# A nanobody against a Pseudonocardia biotin/lipoyl-containing protein

This site poses a problem of mixed chemistry. An exposed, glutamate-rich strand runs beside hydrophobic side chains and a lysine-bearing loop, so a binder must cover nonpolar surface while satisfying nearby charges and backbone groups. The target is a biotin/lipoyl-containing protein from Pseudonocardia, possibly a single domain of it. All structures and binding effects here are inferred by computation, not observed.

Target: MAELVVPRLGVSVTTVTIVEWLAEDGASVLAGDPVLTVATDKTEVEIEAVADGVLRHGAEPESDHPVGAVIGAID

Starting nanobody: QVQLVESGGGSVQAGGSLRLSCAASGYISSTYILGWFRQAPGKEREGVAALVESLGVKYYADSVKGRFTVSLDNAKNTVYLQMNSLKPEDTALYYCAAGPFTSDDFDKPENYDYWGQGTQVTVSA

Modelled complex:
Amino acid sequence: MAELVVPRLGVSVTTVTIVEWLAEDGASVLAGDPVLTVATDKTEVEIEAVADGVLRHGAEPESDHPVGAVIGAID
Amino acid sequence: QVQLVESGGGSVQAGGSLRLSCAASGYISSTYILGWFRQAPGKEREGVAALVESLGVKYYADSVKGRFTVSLDNAKNTVYLQMNSLKPEDTALYYCAAGPFTSDDFDKPENYDYWGQGTQVTVSA
């Protein structure tokens, strides 16, 4: 199991907003597959799966999360 | 000493696809931002897409979201830009660039230390 966390996107980014999940909860994914779009105050960022496995959503669209927060998992 | 060499440019009709390649000679840290820029005649150079391998993140300009995909092949030390559903306004000289990642300003040329010579993409109506 690997955790999906909000990555550190530079010194000025402290929180992100979940925009949309690009893969369904429970889907099989490969490392490098796009799984999530988040927004900073400047841009949207596409986050990839960190491992092969089954994706678990851990955050709802439009919710805010700080850098380092767990927002999902890959089992 | 890093050199970046773009290839894959050409002419296509609107709606078509092209894949650009950027081969790197030398070591580029996985913590670097690797980006694509473009410049049309009479316009400023603009950021198109970028990635940071170590973070597993990608950035896209609004004008290309859903149509372009940036990717990296580590074994070939090559960055790709897959361009689909091309439009005449995508006509430009496309540049590959690399630099240290310090902020989510992926579209600022001053954040990039290494640049290729560019490859021309022409999209006809």

Numbering is sequential along each chain, without an antibody scheme. Residues named here with numbers up to 50 are the target's, and higher ones are the binder's. Each round edits the parent sequence, meaning the best design so far.

## Where CDR2 and CDR3 meet the target

Round 1 makes S103Q in CDR3, where the serine only grazes target L9 and G10. With this edit, the binder is predicted to bind about as before. The glutamine also brushes V11, S12 and K42, probably too lightly to matter, and the serine stays.

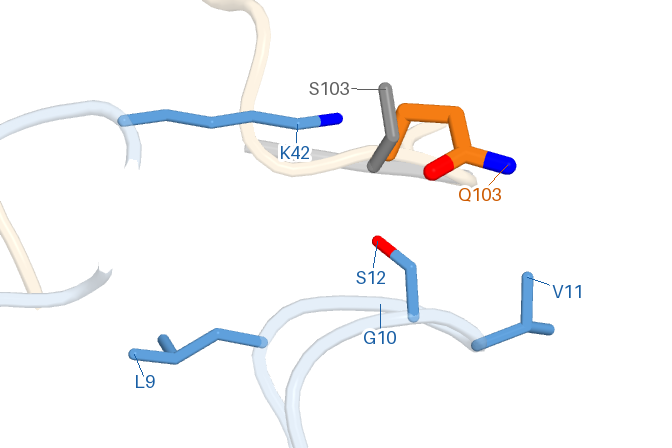
S103Q near target L9, G10, V11, S12 and K42, with the old side chain gray, the new one orange and target residues blue. Each close-up shows one of several predicted models, with close polar atoms joined by dashes; the discussion ignores those that don't recur across predictions.

Round 2 makes V57H in CDR2, replacing a valine that rests on target L9 and V45. Against the parent sequence, predicted binding is far weaker. No reliable pose emerges, plausibly because a bulky, polar ring suits this hydrophobic spot poorly.

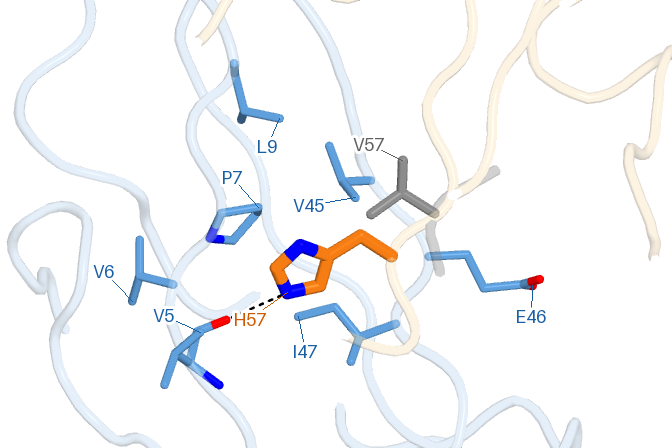
V57H with target P7, L9, V45 and I47.

Round 3 pairs G56A with D104F. G56 forms a backbone hydrogen bond with target E48. D104 bonds to the L9 backbone and to T40, lies against K42 and T43, and sits near the like-charged D41. Once both edits are made, binding is expected to fall sharply. A56 keeps its bond, but F104 touches only L9, and packing of V57 on L9 and D105 on K42 disappears. The lost polar contacts are a likely cause, though neither edit is isolated.

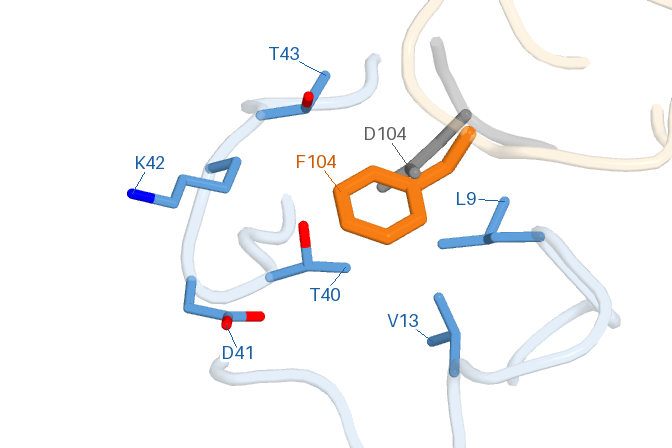
D104F with target L9, T40, D41, K42 and T43.

## The strand edge and the K42 loop

Round 4 makes G56T, at the glycine bonded to target E48. Relative to the parent sequence, the edit weakens the predicted association. The threonine keeps that bond and reaches V50, while D104 is no longer close to D41. These contacts do not explain the loss.

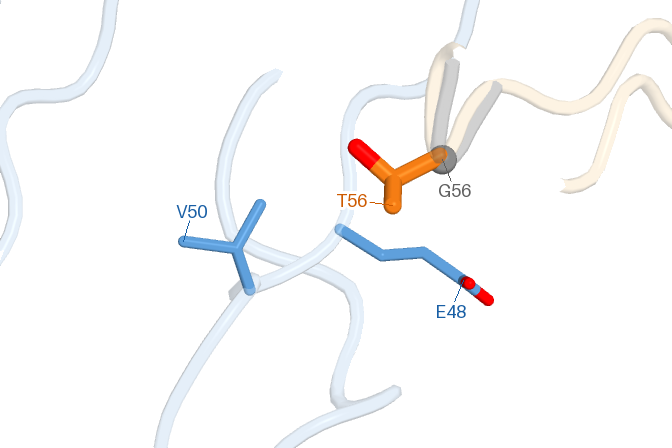
G56T beside target E48 and V50.

Round 5 makes D104H, replacing the aspartate that bonds to target L9 and T40. If tested, it should come out far behind the parent sequence in predicted binding. The model finds no dependable pose. As with phenylalanine, a ring may be unable to fit where the small carboxylate does.

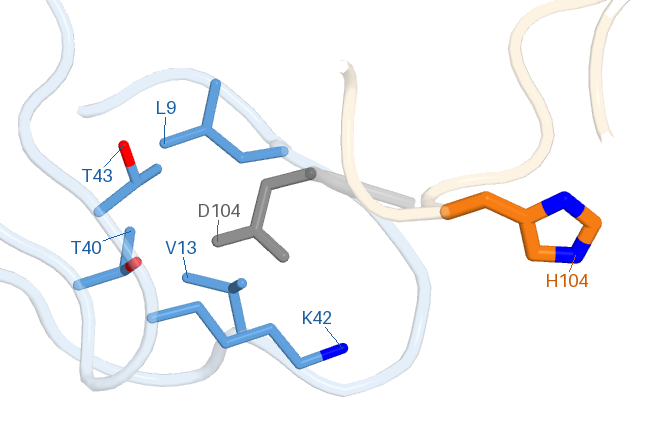
D104H laid onto the earlier design's pose, near target L9, T40, K42 and T43.

Round 6 makes G56H, again at the backbone partner of target E48. The variant gives a predicted gain in affinity and becomes the parent sequence. The histidine preserves the bond and leans on V50. Threonine reaches V50 too, so contact alone is not the reason. A flat ring may fit here better than a side chain that branches next to the backbone.

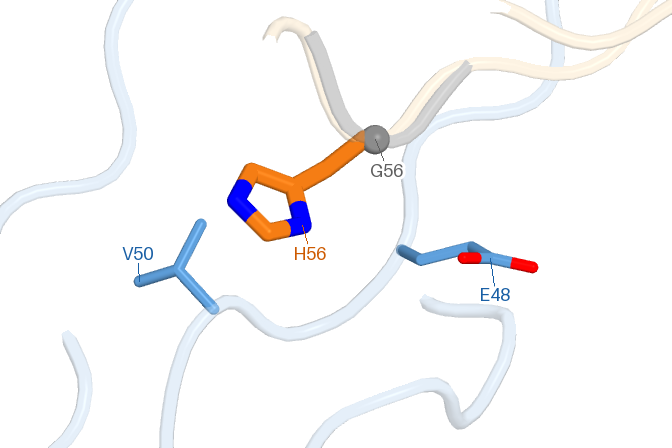
G56H beside target E48 and V50.

## The hydrophobic patch around target L9

Round 7 makes F101L in CDR3, where the phenylalanine lies against target L9. With it, the binder is predicted to bind more tightly, and the edit is carried forward. The leucine still meets L9, and new packing appears between L55 and P7, Y60 and E46, and D104 and L9. Y59 eases off T43 and V45, and D104 off T43. The smaller side chain may let the binder settle differently.

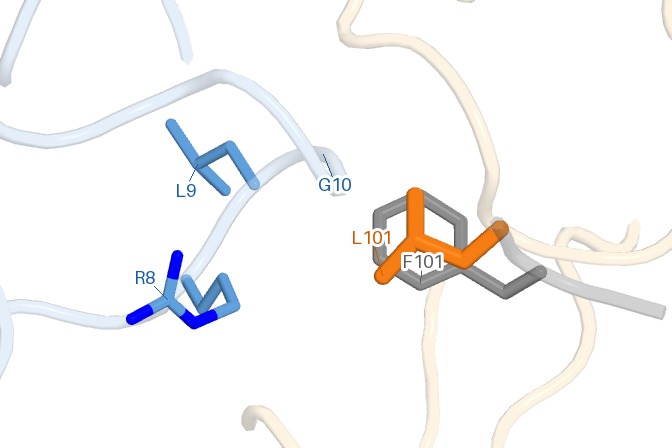
F101L with target R8, L9 and G10.

Round 8 combines V57L and L101I. V57 now covers target P7, L9 and V45, and L101 rests on L9. Against the parent sequence, the pair is computed to bind far more weakly. L57 keeps P7 and V45 but loses L9, while I101 only skims R8, L9 and G10. Both edits preserve hydrophobicity, which suggests that shape matters, though their shares of the loss are unknown.

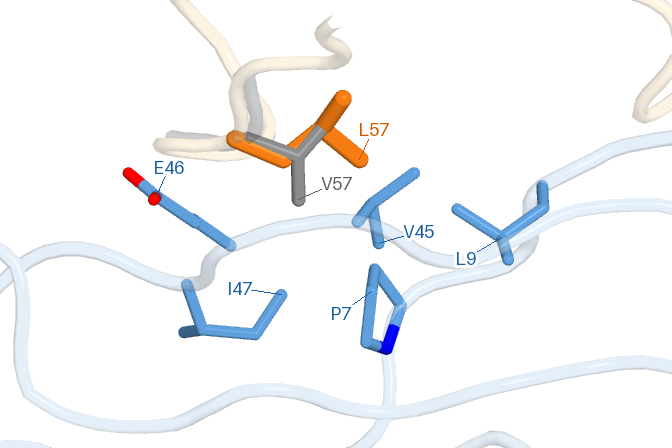
V57L with target P7, L9, V45 and I47.

Round 9 combines L55V and D105W. L55 touches target P7, and D105 lies against K42, forming a salt bridge. With both in place, binding is expected to decrease. V55 still touches P7 and W105 still meets K42, but the salt bridge is gone and D104 slips off L9. Losing the charge pair may contribute, although the valine could too.

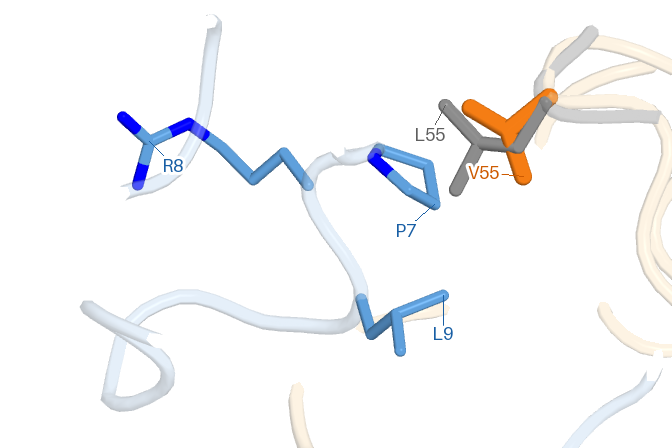
L55V with target P7, R8 and L9.

Round 10 combines G99A and T102A in CDR3. G99 has no lasting target contact, and T102 makes a backbone hydrogen bond with target V11. Relative to the parent sequence, the pair strengthens the predicted association, and both edits are kept. A99 likewise makes no steady contact, A102 retains the bond, and F106 now packs against L9. Replacing a flexible glycine might steady the loop, but this round cannot separate the two edits.

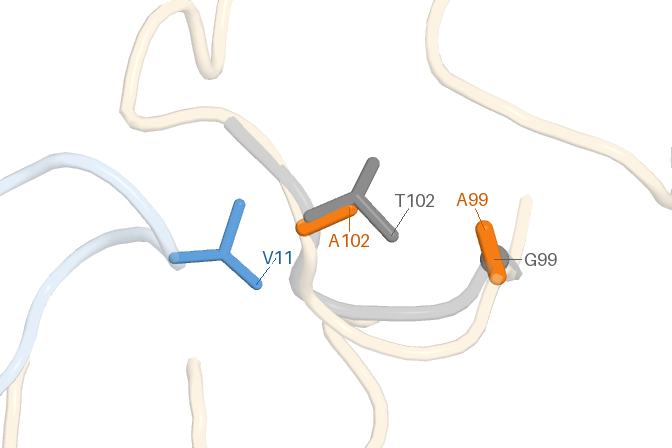
T102A and G99A, shown with target V11.

Round 11 combines L101M and F106L. Both original residues press on target L9, and F106 also covers V45. If tested, the variant is expected to trail the parent sequence by a wide margin. M101 holds no steady contact and L106 only brushes V45. The A102 bond to V11 and the D104 packing on K42 also vanish. Uncovering L9 probably loosens CDR3 as a whole.

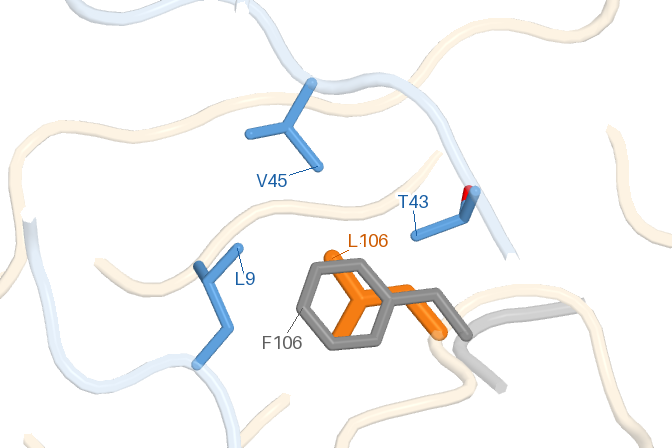
F106L with target L9, T43 and V45.

## The CDR3 tip and the interface rim

Round 12 combines D104E and D105S. D104 now hydrogen-bonds to target T40 and packs against L9, V13 and K42, while D105 rests on K42. The variant gives a predicted loss of affinity. E104 keeps V13 and K42 but bonds to S12 instead of T40, and S105 scarcely reaches K42. L101 and F106 leave L9, and the A102 bond to V11 breaks. The longer acid may displace the loop, or the serine may fail to hold it.

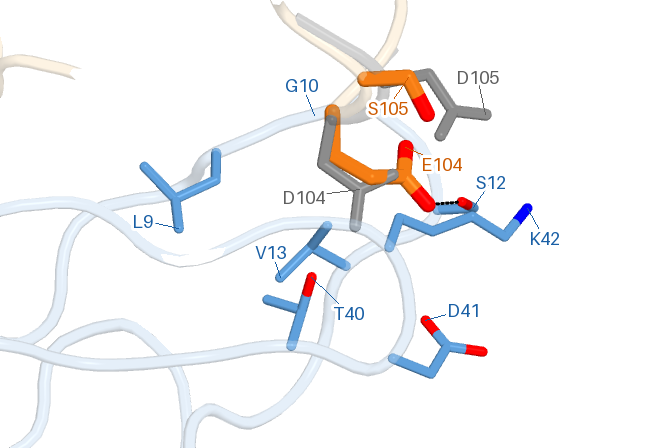
D104E and D105S with target L9, S12, V13, T40 and K42.

Round 13 combines A102D and S103A. A102 bonds to the backbone of target V11, and S103 lightly touches L9 and G10. With these edits, the binder is predicted to bind much less tightly. D102 contacts V11 without the bond, and A103 remains marginal. D104 gains a hydrogen bond to S12 and a salt bridge with K42, but leaves L9 and V13, and L101 also loses L9. The new polar contacts apparently cannot make up for the lost packing and backbone bond.

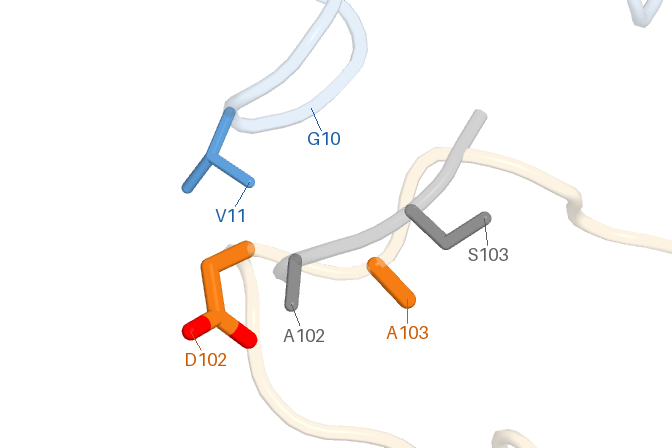
A102D and S103A beside target G10 and V11.

Round 14 makes A102T, restoring the original residue opposite the backbone of target V11. Against the parent sequence, predicted binding is about equal, and the alanine stays. The backbone bond persists. Since this variant retains A99, the gain in round 10 probably comes mainly from G99A.

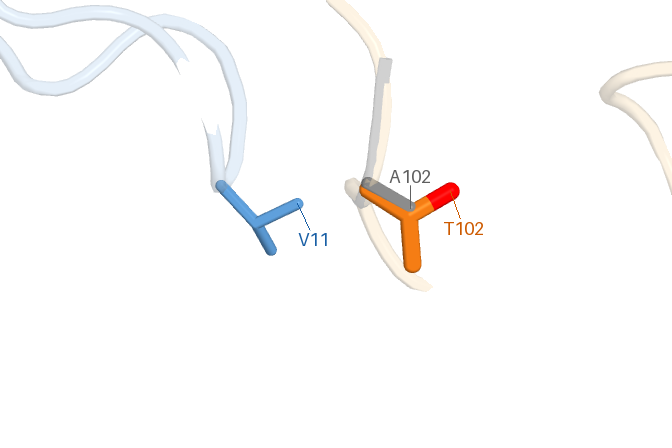
A102T beside target V11.

Round 15 makes A102R at the same partner of target V11. With arginine in place, binding is expected to stay roughly level with the parent sequence, which is retained. The bond again survives, suggesting that it matters more than side-chain size.

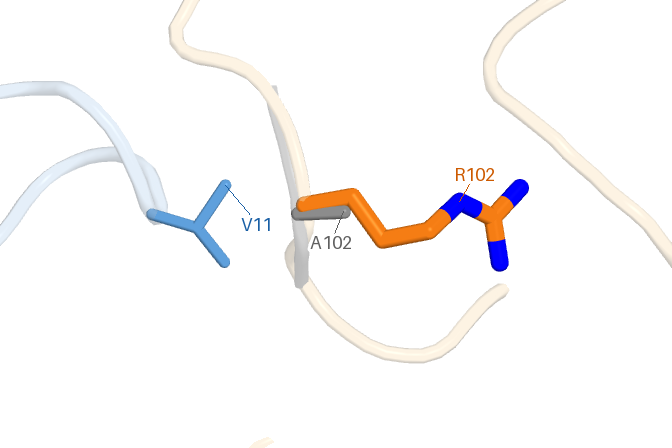
A102R beside target V11.

Round 16 makes Y59F in CDR2, where the tyrosine now only skirts target T43, E44 and V45. Relative to the parent sequence, the edit leaves the predicted association essentially unchanged and is not adopted. The phenylalanine makes the same faint contacts, so the hydroxyl seems dispensable.

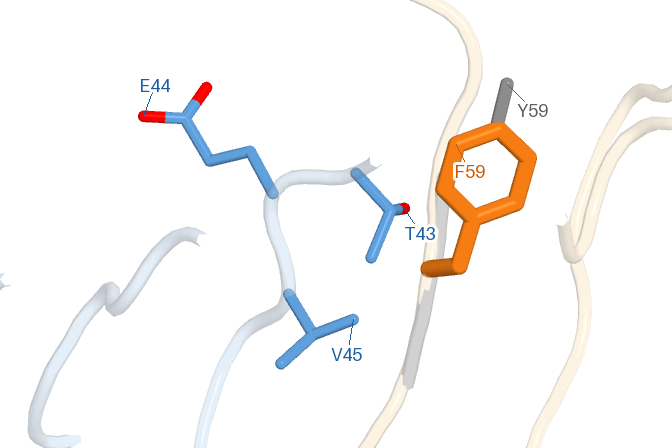
Y59F near target T43, E44 and V45.

## What the target asks of a binder

The best design carries G56H, G99A, F101L and T102A. It is predicted to bind far better than the starting nanobody, with a confidently modelled interface.

Final nanobody: QVQLVESGGGSVQAGGSLRLSCAASGYISSTYILGWFRQAPGKEREGVAALVESLHVKYYADSVKGRFTVSLDNAKNTVYLQMNSLKPEDTALYYCAAAPLASDDFDKPENYDYWGQGTQVTVSA

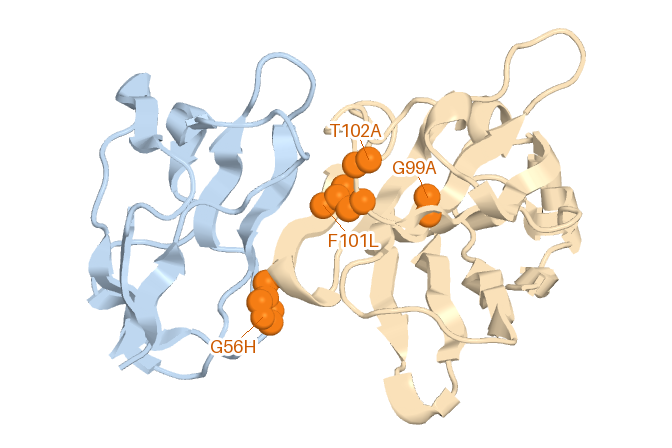
The final complex, with the target pale blue, the binder pale orange and side chains that differ from the start as orange spheres.

The predictions favor a closely fitted hydrophobic cover for target L9, supplied by binder V57, L101 and F106, with L55 on neighbouring P7. Along the target strand, they favor backbone bonds from H56 to E48 and from K58 to E46. The H56 ring rests on V50, the K58 side chain pairs with E48, and Y60 lies against E46.

In CDR3, they favor alanine at 99, a short acid at 104 that reaches target T40, and retaining D105 beside K42. Position 102 accepts alanine, threonine or arginine, each preserving the bond to V11. Glutamine at 103 and phenylalanine at 59 are also tolerated.

The predictions argue against threonine at 56, histidine at 57 and rings at 104. Edits that uncover L9 or break the V11 bond also call for caution, although that evidence comes from paired changes.